Fitting a nanobody to an FCP1 homology domain

How does a binder grip a surface where oily side chains lie among charged ones and stretches of polar backbone? Covering the oily parts releases ordered water, but any polar group buried along the way needs a new partner. Such a surface, made of helices, strands and loops, is what we face on an FCP1 homology domain-containing protein from unclassified Elusimicrobiota. Every structure and outcome here is computed, and none has been tested by experiment.

Target sequence: MNIAIDIDDTVTAMPEFFKALTETFAKKGHQVHIVTSRAEVGENRKKTIEELSGLGVVFHKLYFLPTQSIAEETCPHQELDWYNKYLHQKVAYCLQNDISVYFDDDPKVIELFKKFAPKIKILQPVK

Starting nanobody: EVQLVESGGGVVQPGGSLRLSCVASRISIKYDSMAWYRQTPGNQRDWLATITHTGITNYADSVKGRFTVSRDNAKNTVYLQMNSLRPEDTALYYCRDETNGYWGQGTLVTVSS

Numbering runs sequentially along each chain and follows no antibody scheme. Swaps always refer to the binder, whose three binding loops are CDR1, CDR2 and CDR3. Each trial is judged against the working design, the best so far. At first that is the starting nanobody, which has no reliably modelled position on the target.

Trial 1. Binder Asn58, in CDR2, has no known contacts yet. Does N58R favour or disfavour binding?

Result: It disfavours predicted binding. The arginine variant finds no reliable position either, so contacts cannot explain the drop.

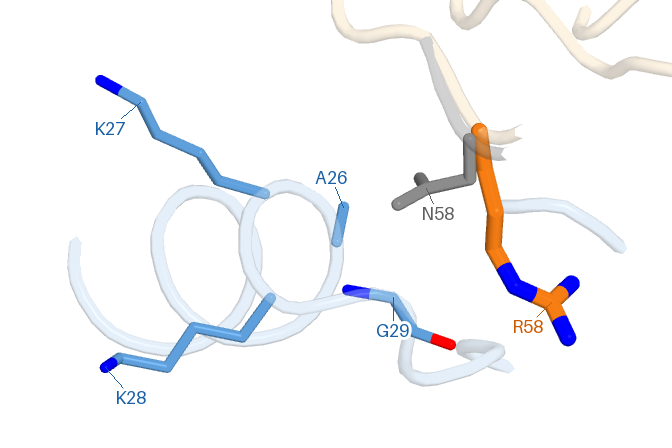
N58R near target Ala26, Lys27, Lys28 and Gly29, with the old side chain gray, the new one orange and target residues blue. Only one of the repeated predictions is pictured each time, with dashes for its possible hydrogen bonds; the description keeps to bonds found in a majority of the models.

Trial 2. Binder Tyr31, in CDR1, also lacks known partners. How is binding affected by Y31L?

Result: Positively, in the prediction, and this becomes the working design. A defined complex appears, with Leu31 against Ile49, Glu50 and Ser53 on a target helix. A compact, oily side chain probably fits there better than a long aromatic one.

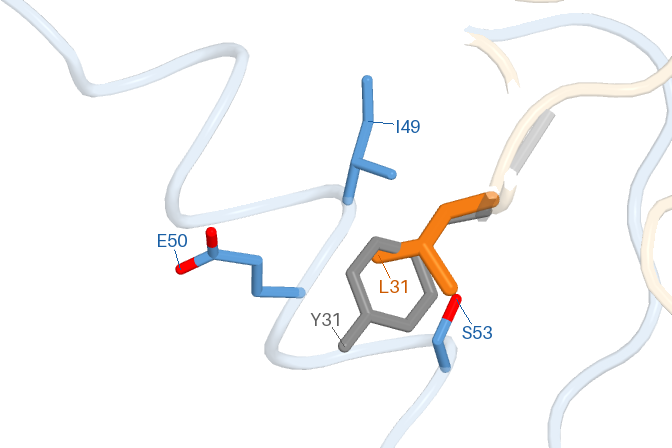
Y31L beside target Ile49, Glu50 and Ser53.

Trial 3. Binder Leu31 rests on that helix, while Arg96 in CDR3 sits near the target's similarly charged Lys61. Should we prioritize L31I + R96K?

Result: No, predicted binding falls steeply, and the placement becomes uncertain. Isoleucine branches closer to the backbone and lysine retains the positive charge, but we cannot separate their effects.

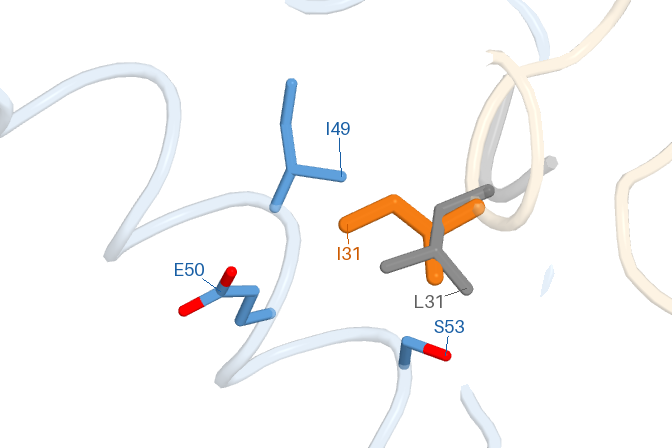
L31I beside target Ile49, Glu50 and Ser53.

Trial 4. Binder Thr99, in CDR3, touches target Ile49 and hydrogen-bonds to Arg45 and the His60 backbone. Does T99F help or hinder?

Result: Neither, by prediction, so Thr99 stays. Phe99 keeps the backbone bond to target Arg45 and covers Ile49, Phe59 and His60, but gives up the bonds to His60. Other contacts shuffle too, and the gains and losses seem to cancel.

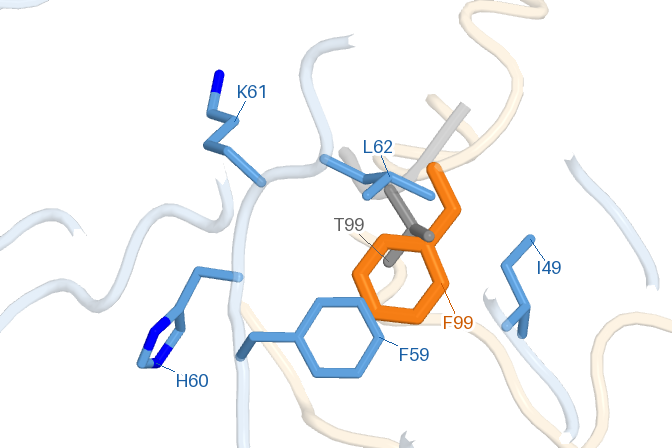
T99F among target Ile49, Phe59, His60, Lys61 and Leu62.

Trial 5. Binder Thr50, in CDR2, grazes target His60, and Asn100, in CDR3, hydrogen-bonds to target Arg45. What does T50A + N100L do to binding?

Result: It is predicted to weaken it greatly, leaving no settled complex. Both swaps remove polar groups, and leucine's side chain cannot hydrogen-bond to arginine, but either could be responsible.

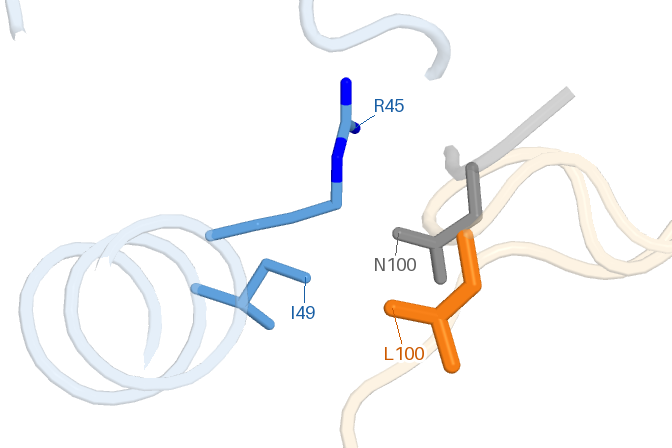
N100L near target Arg45 and Ile49.

Trial 6. Binder Asp32, in CDR1, only brushes target Ile49. Is D32Y worth prioritizing?

Result: No, expected binding drops sharply and the docking turns unreliable. So faint a contact does not explain this; perhaps aspartate helps shape the loop.

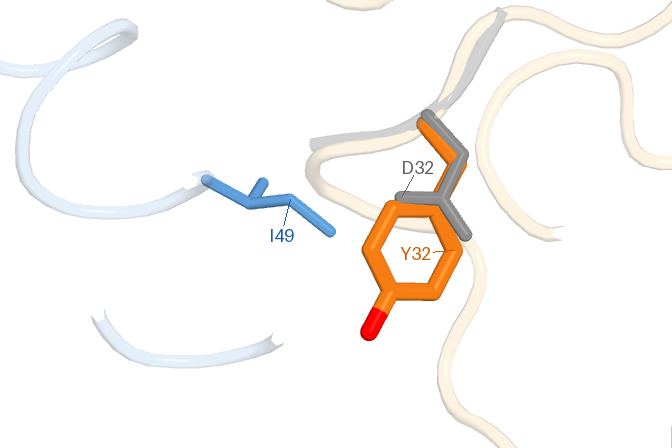
D32Y near target Ile49.

Trial 7. Binder Leu31 lies against target Ile49, Glu50 and Ser53. Does L31V favour binding?

Result: It strongly disfavours predicted binding, and no dependable arrangement remains. Valine is oily too, but shorter and branched next to the backbone, so shape appears to matter.

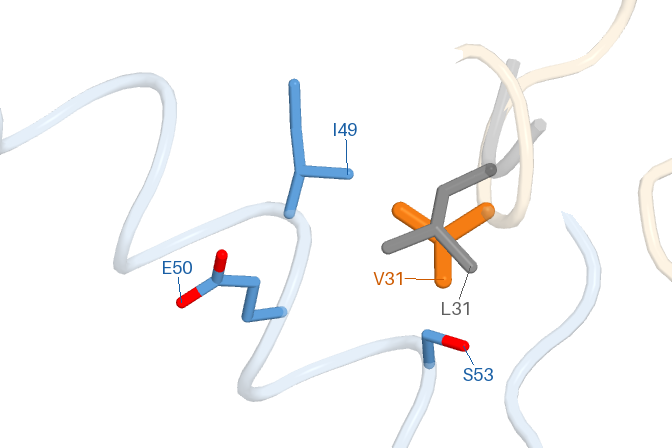
L31V beside target Ile49, Glu50 and Ser53.

Trial 8. Binder Ile56, in CDR2, leans on Ala26 and Lys27 of another target helix. How does binding respond to I56V?

Result: Very negatively, in the model, which no longer places the binder reliably. Only one carbon is gone, suggesting that isoleucine's full shape is needed against this helix.

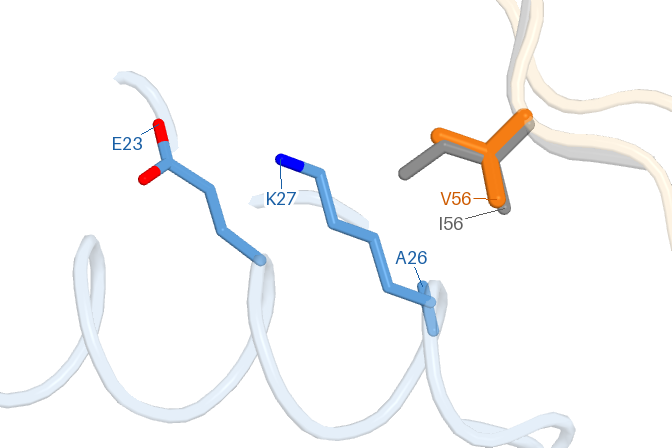
I56V beside target Glu23, Ala26 and Lys27.

Trial 9. Binder Leu31 touches the target helix around Glu50, and Ile56 the one around Ala26. Should L31Y + I56V be a priority?

Result: No, predicted binding is far weaker, with no clear placement. That fits what we have seen, since Tyr31 and Val56 each left the complex undefined before.

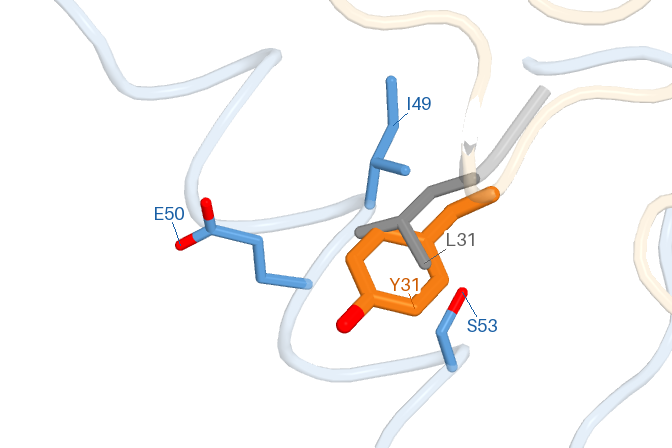
L31Y beside target Ile49, Glu50 and Ser53.

Trial 10. Binder Leu31 contacts target Ile49, Glu50 and Ser53, while Asp32 just reaches Ile49. Is L31R + D32E favourable or unfavourable?

Result: Very unfavourable, as computed, and the docking is again uncertain. Arginine might have paired with target Glu50, but nothing shows that it does. Both side chains grow longer, and either could disturb CDR1.

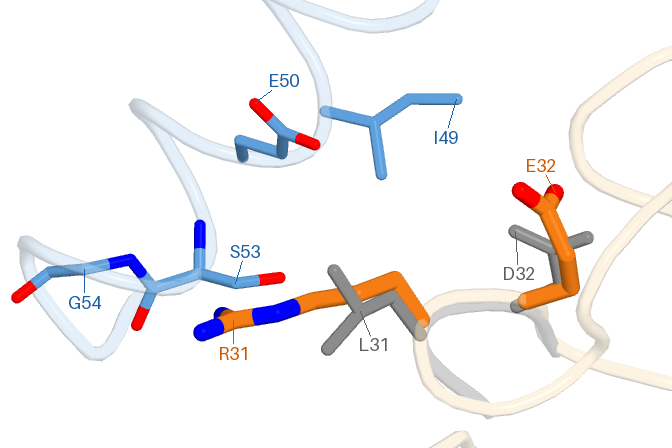
L31R + D32E laid onto the earlier design's pose, near target Ile49, Glu50, Ser53 and Gly54.

Trial 11. Binder His53, in CDR2, skims target Ser53, Val57 and Val58, while Thr99 touches target Ile49 and bonds to Arg45 and His60. How is binding affected by H53N + T99F?

Result: Very positively, by prediction, and both swaps enter the working design. Asn53 hydrogen-bonds to the backbone of target Val57 and Phe59, and Phe99 covers target Ile49, Phe59 and Leu62. Binder Asn58 gains a bond to target His60, while Leu31 lets go of target Ile49 and Ser53.

Since T99F alone changed little, the gain seems to need Asn53, perhaps in partnership with Phe99. A small amide that can both donate and accept hydrogen bonds is a natural match for exposed backbone.

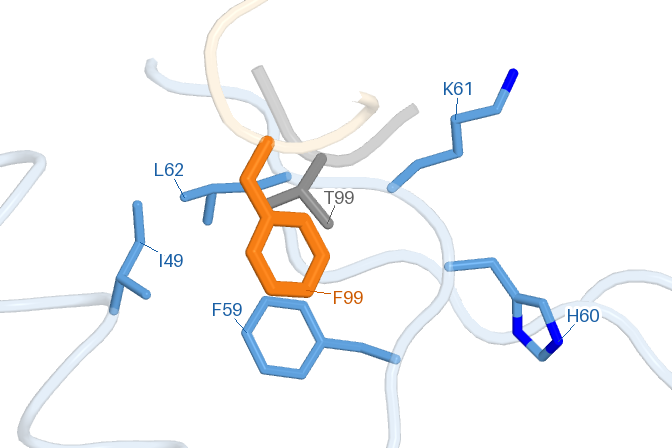
T99F among target Ile49, Phe59, His60, Lys61 and Leu62.

Trial 12. Binder Thr54, in CDR2, now touches target Val58. Would you prioritize T54L?

Result: Yes, predicted binding rises, and Leu54 joins the working design. It spans target Ser53, Gly56 and Val58, probably burying more oily surface than threonine could. Binder Asn53 adds a bond to target Ser53, and binder Ser33 shifts its bond from the backbone of target Phe59 to that of His60.

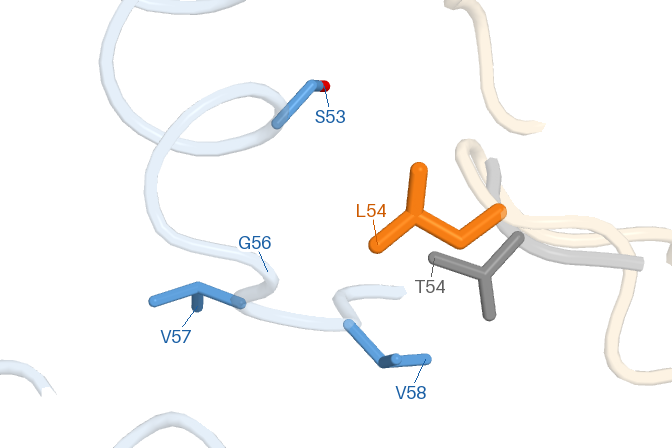
T54L beside target Ser53, Gly56, Val57 and Val58.

Trial 13. Binder Ser33, in CDR1, touches target His60 and bonds to its backbone; Ile56 now contacts target Glu23, Ala26, Lys27 and Val58. Does S33Q + I56M help or hurt?

Result: It hurts predicted binding badly. Gln33 keeps serine's contacts, but Met56 misses target Lys27. Binder Asn58 loses its bonds to target Ala26 and His60, and binder Thr50 leaves His60. Either longer side chain may be nudging CDR2 out of place.

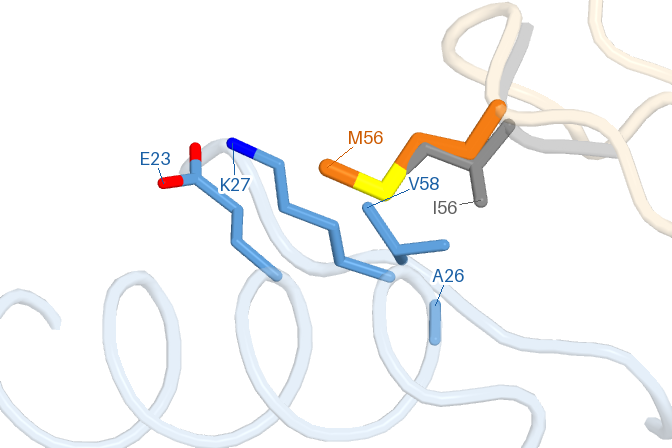
I56M beside target Glu23, Ala26, Lys27 and Val58.

Trial 14. Binder Ser33 holds target His60, and Phe99 lies against target Ile49 and the stretch from Phe59 to Leu62. What happens to binding with S33G + F99Y?

Result: It is predicted to weaken. Gly33 makes no lasting contact, while Tyr99 adds a bond to the backbone of target Phe59 and loses Lys61. The missing serine hydroxyl is a plausible cause, though neither swap is tried alone.

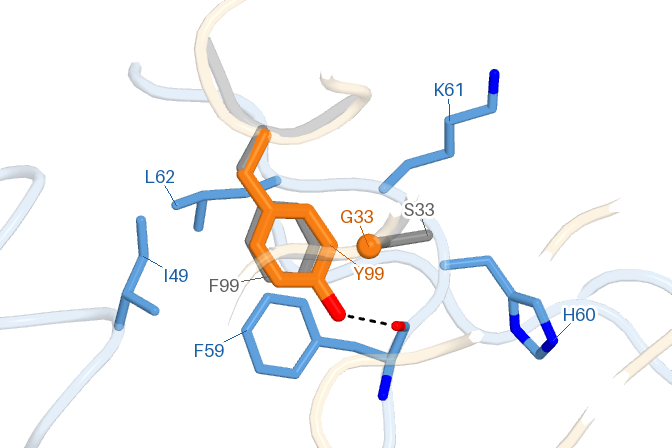
S33G + F99Y near target Ile49, Phe59, His60, Lys61 and Leu62.

Trial 15. Binder Ser33 bonds to the backbone of target His60, next to Lys61. Does S33E deserve priority?

Result: No, computed binding falls steeply and the complex loses definition. Despite the nearby lysine, glutamate is probably too large here, and its carboxylate cannot donate a hydrogen bond as serine can.

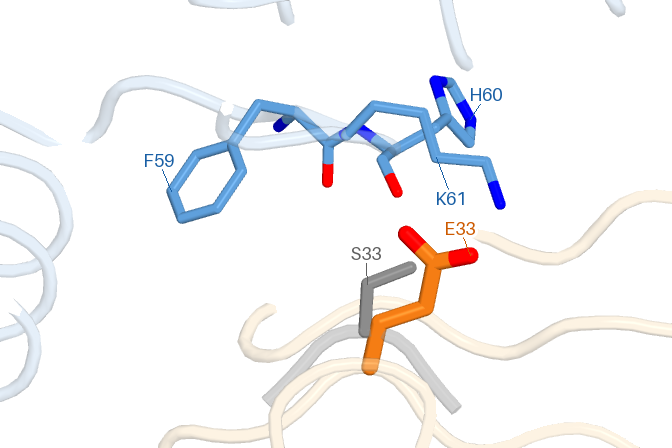
S33E near target Phe59, His60 and Lys61.

Trial 16. Binder Phe99 covers target Ile49, Phe59, His60, Lys61 and Leu62, with its backbone bonded to Arg45. Does F99E favour or disfavour binding?

Result: It heavily disfavours predicted binding, and no reliable placement survives. Threonine was tolerated here earlier, so the likely trouble is burying a charge among oily side chains.

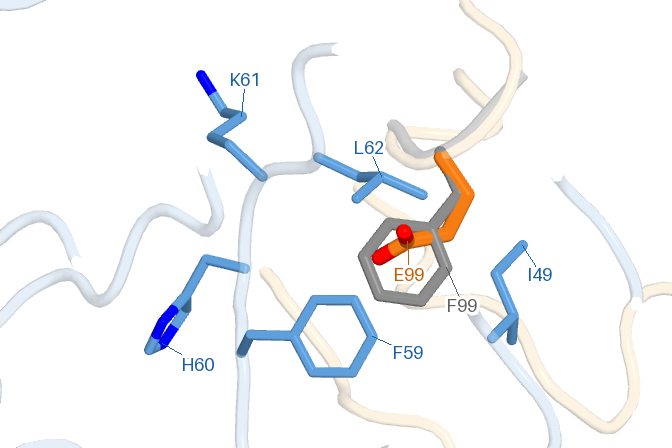
F99E laid onto the earlier design's pose, among target Ile49, Phe59, His60, Lys61 and Leu62.

Trial 17. Binder Leu54 rests on target Ser53, Gly56 and Val58, and Asn100 now only grazes target Arg45. How does L54F + N100G affect binding?

Result: Very negatively, according to the prediction. Phe54 keeps leucine's partners and adds target Val57, while Gly100 still grazes Arg45, so the contacts offer no explanation. The ring may fit awkwardly, or glycine may loosen CDR3.

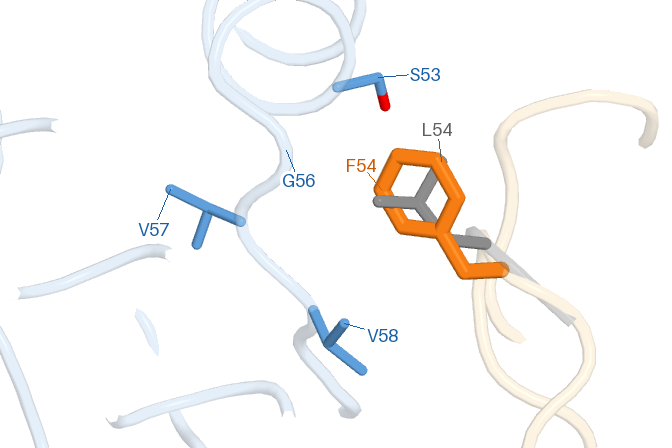
L54F beside target Ser53, Gly56, Val57 and Val58.

Trial 18. Binder Ser33 and Thr50 both press on target His60, and the serine bonds to its backbone. Should we prioritize S33T + T50G?

Result: No, predicted binding is much weaker. Thr33 still touches target His60 but bonds to the Phe59 backbone instead, and Gly50 has no stable contact. Support around the histidine probably suffers, through either swap or both.

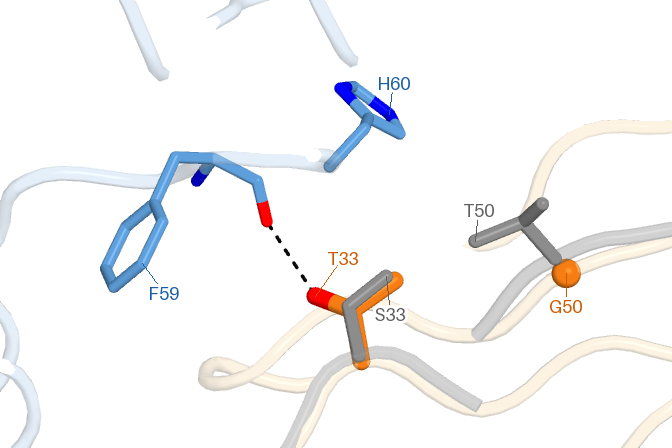
S33T + T50G near target Phe59 and His60.

Trial 19. Binder Leu31 now rests only on target Glu50. Is L31N favourable for binding?

Result: It is predicted to be unfavourable. Asn31 makes only glancing contact with target Ile49, Glu50 and Ser53. It branches where leucine does, which may be why the complex holds, but its polar tip seems to pack less well.

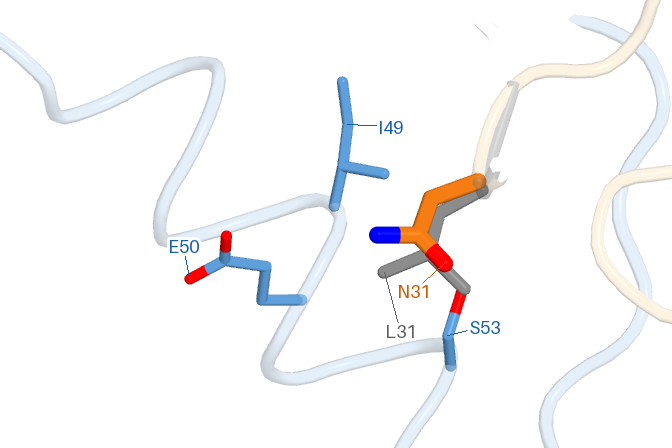
L31N beside target Ile49, Glu50 and Ser53.

The best design overall comes from trial 12 and carries Y31L + H53N + T54L + T99F. It is predicted to bind far better than the starting nanobody, through a confidently modelled interface.

Final sequence: EVQLVESGGGVVQPGGSLRLSCVASRISIKLDSMAWYRQTPGNQRDWLATITNLGITNYADSVKGRFTVSRDNAKNTVYLQMNSLRPEDTALYYCRDEFNGYWGQGTLVTVSS

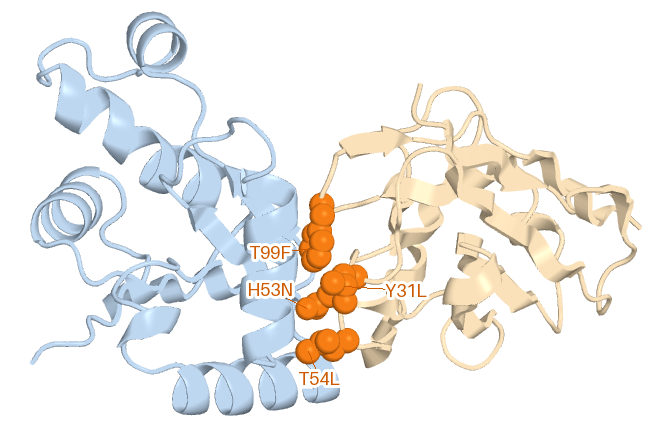
The final complex, with the target pale blue, the binder pale orange and side chains that differ from the start as orange spheres.

So what does this target want? The predictions favour small polar side chains along the target's backbone from Val57 to His60: asparagine at binder position 53 and serine at 33. Binder Thr50, Thr52 and Asn58 help enclose target His60.

Around that polar centre, they favour oily side chains of particular shapes. Leucine at binder position 31 meets the helix at target Glu50, leucine at 54 covers target Gly56 and Val58, and isoleucine at 56 fits against target Ala26 and Lys27. Phenylalanine at binder position 99 lies over target Ile49, Phe59 and Leu62, though it brings no predicted gain by itself.

On the binder, the predictions argue against glutamate at 33 or 99, valine at 31 or 56, tyrosine at 31 or 32, and asparagine at 31. Replacing Thr50 or Asn100 also looks risky, although those swaps come only in pairs. Above all, they favour fit over general resemblance, since even one missing carbon can undo the modelled complex.